# Fitting a nanobody to a sigma-70 region 2 domain

How can a binder cover exposed tryptophans and leucines while accommodating the charged side chains beside them? That is the problem posed by this mostly helical site on an RNA polymerase sigma-70 region 2 domain-containing protein from unclassified Gemmatimonadota.

Target: MRTSEPCDTAGNPEVPDASLVARIATKRDRQALDLLYRRHGGALYDVALGIVPDPVEARRSVAWVFRQAWRTPALFGSTLVPVSAWLVELTRTDACARARNHRSNGNGQIRQAETSRDGVAQRRRAEP

Starting nanobody: EVQLVESGGGLVQAGGSLRLSCVASGITVSDDPMAWYRQPPGNERDWVATILSSLISYADSVKGRFTVSRDNAKNTLYLQMNSLEPEDTATYYCWDLFRDIWGQGTLVTVSS

Predicted starting complex, target first:
């Protein structure tokens, strides 16, 4: 009998973020990473998009952050600082760096970029 | 062109103190998320501490004994290590998370 029931919550109806990070660190638990992403990914995307107003770069920033959670979960293991605070701050820092690079790269490329013609020309794909 | 160089390691008696430095060259690391790791002889590299903007976190094994600080004017990350124990013996590395670069390490040996 396969149950897809999420109601198996007899002892702990919601797993804390810190527990998810610990499962990644000790068991390489990909389901814990997936749950952490489902919880926070949308909010992190909004944070990134507010800093780098380019949906592709914002998604890349979120992806990069969760790659760090997978590769180096110890960064998020503090009991004094919530996991969510680390995720947000890391996203903000990465998105700021991407925003600076985005403006610099916009100087160097022009093709069909049908960005607005307010003085910035960009190419979304590499290659001539 | 870009590198991190750790220094300040050496031999110290248990209970003693050392201050490690990690100097960046070829880049400015202000505001970069950075970390200290250590690799005890014959073991894997273990996380020690992270600094990310105003957030600092430490491994449980070093809390209260180690302090991370940063001097942006000198482009340097520090690790102040107090109350050293033989289990702290390791090669210590700094890591720039954003750029994914590591220093070559500085050896700390704590003798009983």
């Amino acid at each position: 009998m396969r149950t897809s029931e999420p109601c198996d919550t007899a002892g702990n109806p919601e797993v804390p973020d810190a527990s998810l990070v610990a499962r990644i660190a000790t068991k390489r638990d990909r389901q814990a990473l997936d749950l952490l992403y489902r919880r926070h990914g949308g909010a992190l995307y909004d944070v990134a998009l507010g800093i780098v107003p380019d949906p592709v770069e914002a998604r890349r920033s979120v992806a990069w952050v969760f790659r760090q959670a997978w590769r180096t979960p110890a960064l998020f293991g503090s009991t004094l600082v919530p996991v969510s605070a680390w995720l947000v701050e890391l996203t903000r820092t990465d998105a700021c760096a991407r925003a600076r690079n985005h403006r610099s790269n916009g100087n160097g490329q022009i093709r069909q970029a049908e960005t607005s013609r307010d003085g910035v020309a960009q190419r979304r794909r590499a290659e001539p | 062109e870009v590198q991190l160089v750790e220094s300040g390691g050496g031999l110290v008696q248990a209970g003693g103190s050392l201050r490690l430095s990690c100097v960046a060259s070829g880049i400015t690391v202000s505001d970069d998320p950075m970390a200290w790791y250590r690799q005890p002889p014959g073991n894997e590299r273990d996380w020690v501490a992270t600094i990310l903007s105003s957030l600092i976190s430490y491994a449980d094994s070093v809390k209260g004994r180690f302090t991370v600080s940063r001097d942006n004017a000198k482009n340097t990350l520090y690790l102040q290590m107090n109350s050293l124990e033989p289990e702290d013996t390791a090669t210590y590395y700094c890591w720039d998370l954003f750029r994914d670069i590591w220093g070559q390490g500085t050896l700390v040996t704590v003798s009983s």

All structures and outcomes here are computed, and none has been tested experimentally. Numbering is sequential along each chain, rather than by an antibody scheme. Each step makes swaps in the baseline, the best binder so far.

## The three loops and the target's helices

Problem: Would you expect L52->Y and I56->F in CDR2, with F98->Y in CDR3, to destabilise the complex?

Solution: Yes, the predicted loss is large. Binder L52 originally rests against target W86, E89, L90 and T93, I56 grazes W86, and F98 meets D94 and A97. The variant has no reliable placement. Added bulk may be responsible, but no swap is isolated.

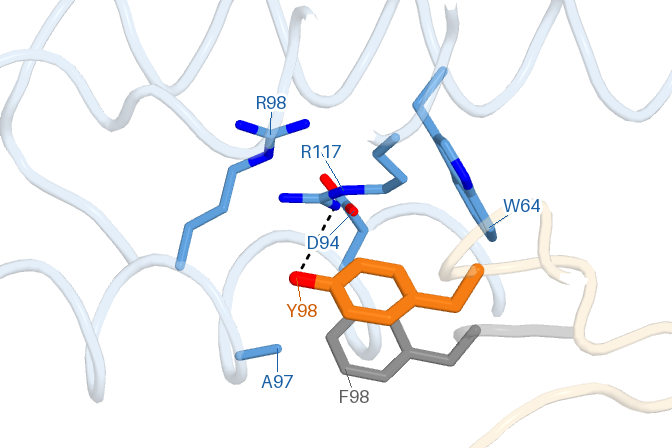
F98->Y near target W64, D94 and A97, with the old side chain gray, the new one orange and target residues blue. Only one of the repeated predictions is pictured each time, with dashes for its possible hydrogen bonds; the discussion ignores those that don't recur across predictions.

Problem: After F98->M alone, does the binder attach better?

Solution: Yes, it is predicted to. Methionine keeps target D94, gives up A97 and reaches W64 and T93. Its flexible chain plausibly fits beside the tryptophan better than a rigid ring does. This becomes the baseline.

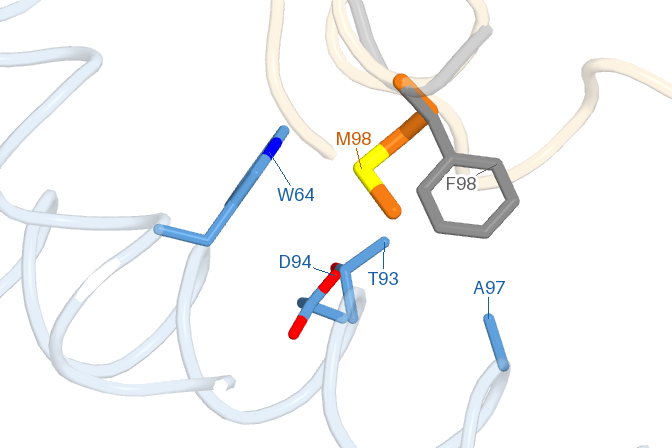
F98->M with target W64, T93, D94 and A97.

Problem: Judge D32->T and P33->M in CDR1, with S57->G in CDR2: does binding drop?

Solution: No, predicted binding climbs sharply. Binder T32 brushes target T93, where aspartate had no lasting contact. M33 adds target W86 to proline's contact with L90, while G57 only skims S78 and W86, which serine pressed against. Binder Y37 and W47 also gain target L75. Wider nonpolar coverage may explain the gain, though the swaps share the credit. All three carry forward.

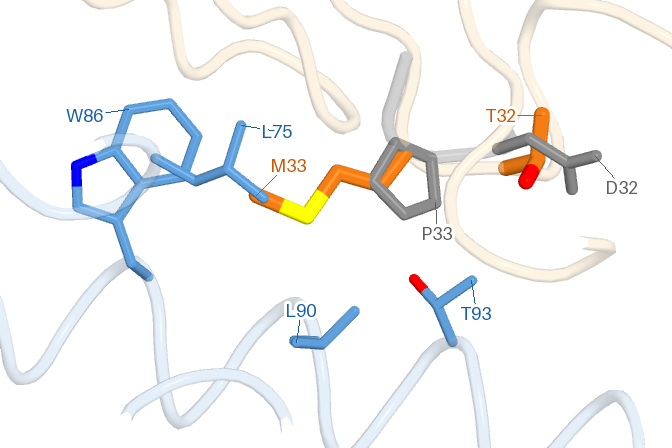
P33->M and D32->T with target L75, W86, L90 and T93.

## CDR2 and its neighbours

Problem: Does S54->T weaken or strengthen the grip?

Solution: Neither, the modelled grip is essentially unchanged. Neither side chain at this CDR2 position stays in touch with the target, so the extra methyl probably matters little. The baseline keeps serine.

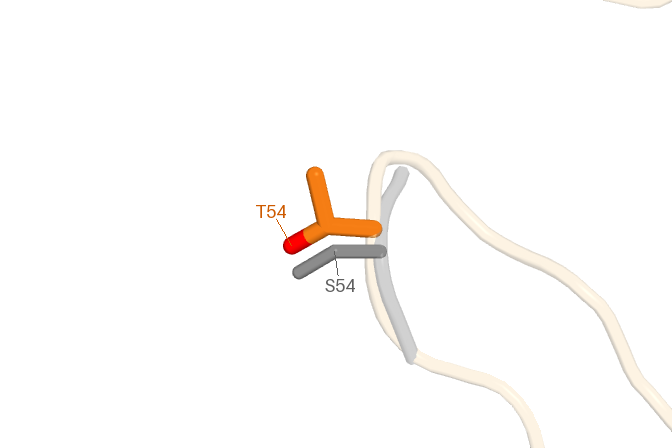
S54->T, with no target residue close enough to draw.

Problem: What does T50->M mean for binding?

Solution: Reduced predicted binding, so the baseline stands. At the start of CDR2, methionine touches target L75 and W86 just as threonine does, but binder Y37 loses target L75 and binder W95 loses target T72. The longer chain may disturb the surrounding fit.

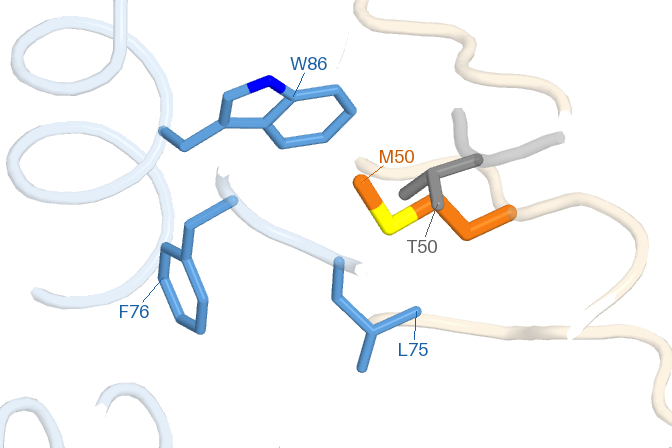
T50->M with target L75, F76 and W86.

Problem: Would you expect L55->V, Y58->N and M98->S to destabilise the complex?

Solution: Yes, severely in the prediction, which finds no dependable arrangement. In the baseline, binder L55 covers target V81, A85, W86 and E89, Y58 grazes S78, and M98 meets W64, T93 and D94. All three replacements are smaller and may leave too little nonpolar surface. None is kept.

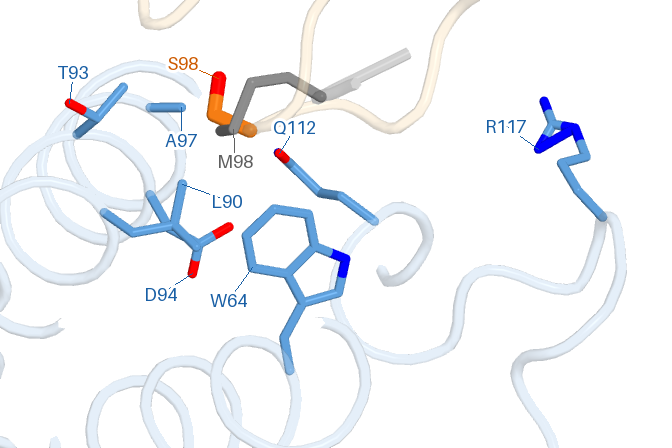
M98->S near target W64, T93 and D94.

## CDR3 and the region around target L75

Problem: After L52->Y, L55->R and L97->W, does the binder attach better?

Solution: No, it is expected to attach far less well, and no trustworthy pose emerges. Binder L52 and L55 normally flank target W86, while L97 meets W64 and L90. Larger rings and a new charge could disrupt this packing. L52->Y also appears in the first step, which makes it a suspect without proving blame. The baseline stands.

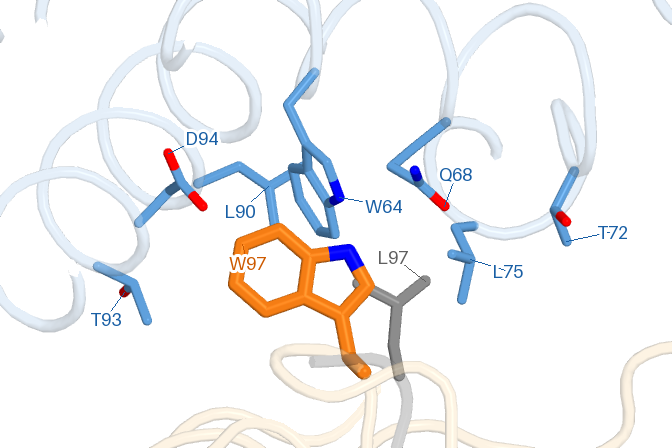
L97->W near target W64, L75 and L90.

Problem: Judge T28->N, M34->I and L97->V: does binding drop?

Solution: No, computed binding climbs. CDR1 positions 28 and 34 have no sustained target contact before or after. The shorter V97 trades target W64 and L90 for L75, which binder Y37 and T50 now release. These contacts do not clearly explain the gain. All three swaps join the baseline.

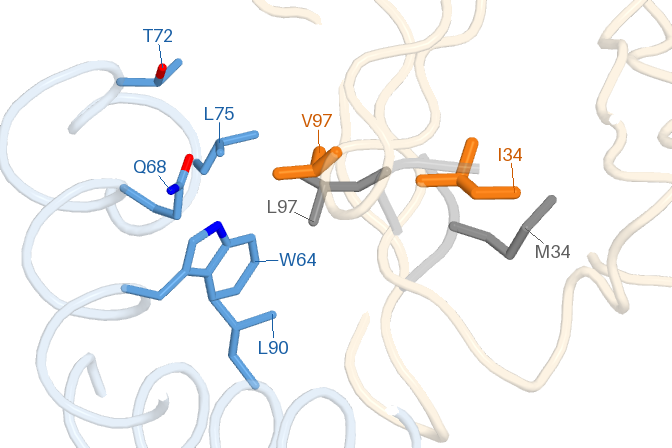
L97->V and M34->I with target W64, L75 and L90.

## CDR2 around target W86 and E89

Problem: Does G57->H weaken or strengthen the grip?

Solution: It weakens the predicted grip. Histidine lies against target G77, S78 and W86, where glycine only skims the latter two, and binder S53 gains packing on target E89. The extra contact brings no benefit, perhaps because this spot favors glycine's small size or backbone freedom. Glycine stays.

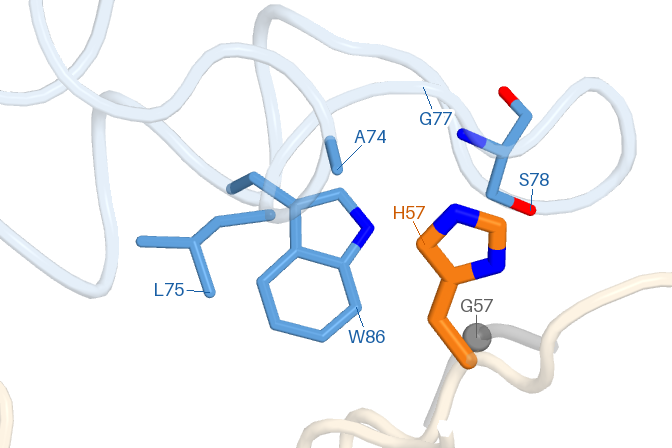
G57->H with target G77, S78 and W86.

Problem: What does L52->A mean for binding?

Solution: Reduced modelled binding, so leucine stays. Alanine retains target E89 but loses W86, L90 and T93. Binder M33 exchanges target L75 for E89, and binder S53 and S54 gain backbone hydrogen bonds to E89. These apparently cannot make up for the missing hydrophobic packing.

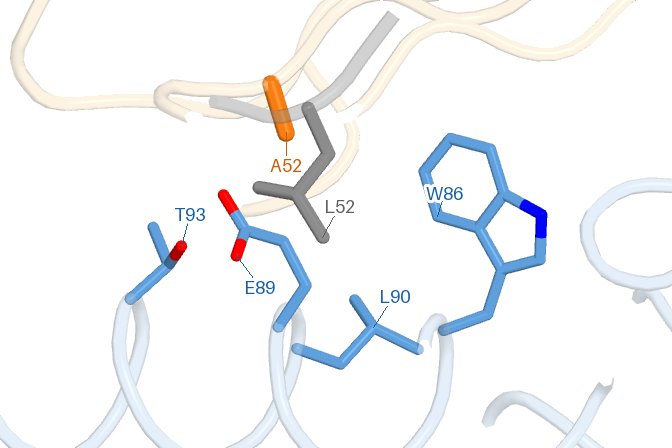
L52->A with target W86, E89, L90 and T93.

Problem: Would you expect L52->I, S53->K and Y58->E to destabilise the complex?

Solution: Yes, it is predicted to be less stable. Binder I52 keeps leucine's partners, K53 leans on target E89 where serine merely brushed it, and E58 still grazes target S78 but no longer L80. Altered branching or the new charges could be the cost, though the contacts cannot say which. The baseline stands.

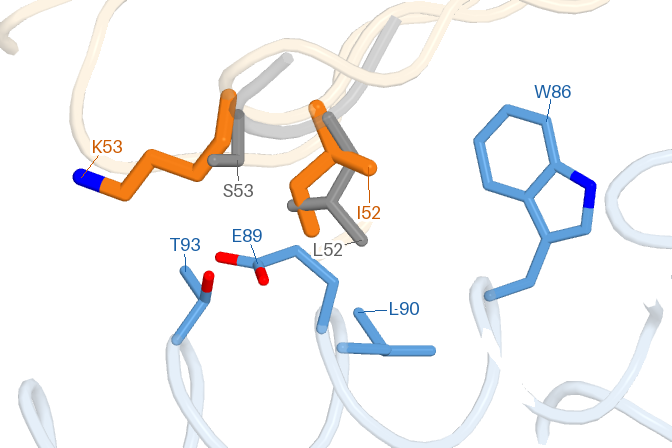
L52->I and S53->K with target W86, E89, L90 and T93.

## Across CDR2 and CDR3

Problem: After G57->Y, W95->S and M98->H, does the binder attach better?

Solution: No, predicted attachment is much poorer, with no credible placement. Baseline W95 covers target T72 and L75, M98 meets W64, T93 and D94, and G57 skims S78 and W86. Making both CDR3 contacts more polar while enlarging glycine plausibly spoils the fit. None carries forward.

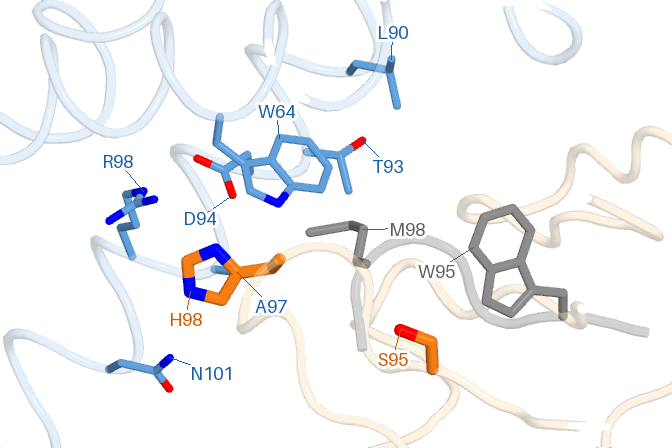
M98->H and W95->S near target W64, T93 and D94.

Problem: Judge S53->R, L55->R and Y58->V: does binding drop?

Solution: Yes, it drops in the prediction. Binder R53 turns serine's faint touch on target E89 into a salt bridge. R55 keeps target V81, A85 and W86 but loses E89, and V58 grazes S78 without reaching L80. Placing a charge on that nonpolar patch may cost more than the bridge returns. The baseline stands.

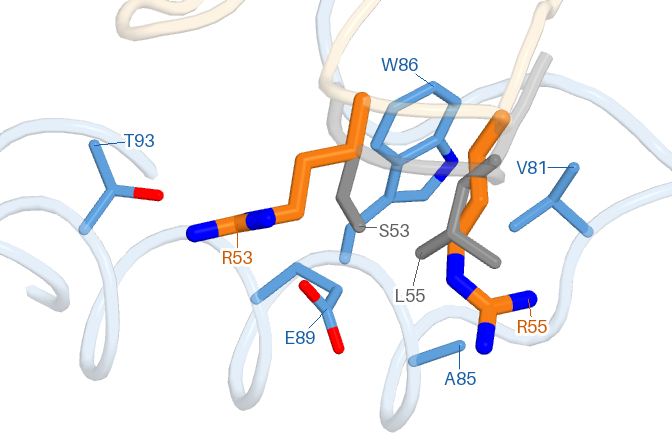
L55->R and S53->R with target V81, A85, W86 and E89.

Problem: Does T50->V weaken or strengthen the grip?

Solution: It weakens the computed grip. Valine adds target L75 to threonine's contact with W86, and binder S53 gains packing and a hydrogen bond with target E89, but binder W95 loses L75. Valine is about threonine's size and, like methionine, lacks its hydroxyl, so that group may support the local fit. Threonine stays.

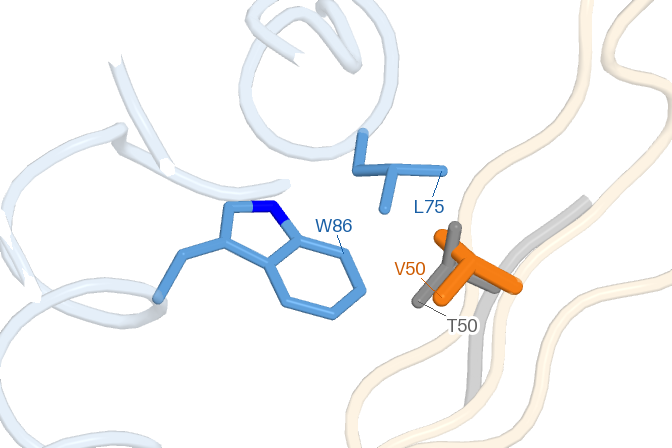
T50->V with target L75 and W86.

## CDR1 and the other loops

Problem: What do N28->S, G57->S and V97->L mean for binding?

Solution: Reduced predicted binding. Binder position 28 remains clear of the target, S57 settles against target W86, and L97 adds W64 and L90 to valine's L75 contact. Binder T50 gains target L75 while W95 loses it, as with T50->V, hinting that the tryptophan's contact matters. The baseline stands.

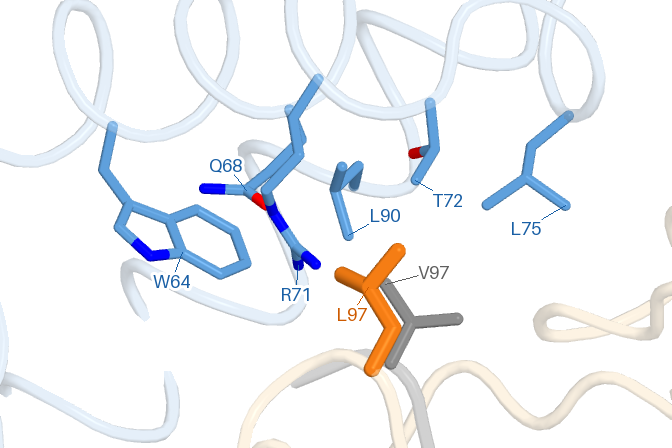
V97->L with target W64, L75 and L90.

Problem: Would you expect N28->T, D31->E and S53->G to destabilise the complex?

Solution: No, predicted stability stays about the same. Binder position 28 still makes no lasting contact, E31 brushes target T93 and R100 as aspartate does, and G53 skims E89 as serine does. These positions seem peripheral, and the baseline is unchanged.

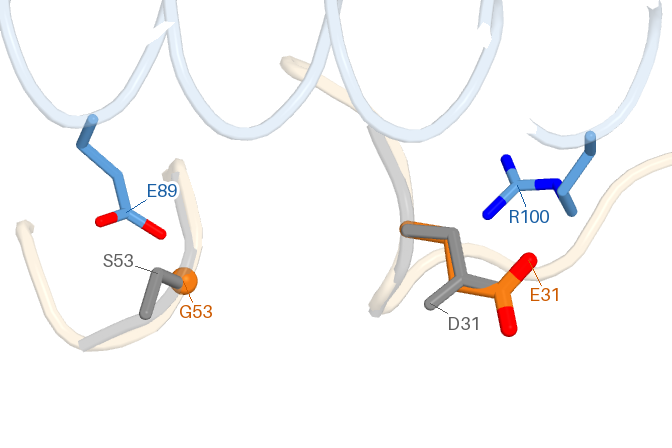
D31->E and S53->G with target E89 and R100.

## What this target wants

The best design carries T28->N, D32->T, P33->M, M34->I, S57->G, L97->V and F98->M. It ranks far above the start, with a confidently predicted interface.

Final nanobody: EVQLVESGGGLVQAGGSLRLSCVASGINVSDTMIAWYRQPPGNERDWVATILSSLIGYADSVKGRFTVSRDNAKNTLYLQMNSLEPEDTATYYCWDVMRDIWGQGTLVTVSS

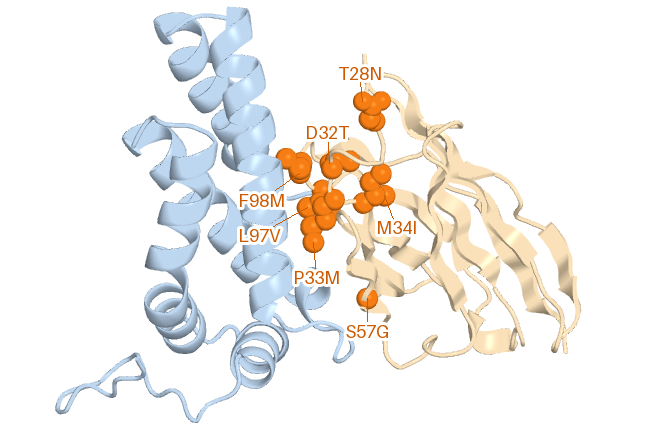
The whole final complex, with the target pale blue, the binder pale orange and side chains that differ from the start as orange spheres.

The predictions favor well-fitted nonpolar side chains around target L75, W86 and L90. Binder M33 spans all three, L52 and L55 flank W86, and W95 and V97 meet L75. In the framework, binder W47 covers target A74, L75 and S78, while K63 hydrogen-bonds to T79 and rests on L80.

Single swaps give the clearest guidance: flexible methionine at binder position 98 beside target W64, leucine rather than alanine at 52, small polar threonine at 50, and glycine rather than histidine at 57. Support for M33, L55, W95 and V97 comes only from grouped swaps and contacts. Positions 28, 31 and 54 appear more tolerant.

The predictions argue against trading hydrophobic packing for polar bonds to target E89. Less certainly, they disfavor tyrosine at binder position 52, arginine at 55, and changes that pull W95 off target L75. Favor side chains that preserve their neighbours' fit, since added contacts alone often accompany weaker predicted binding.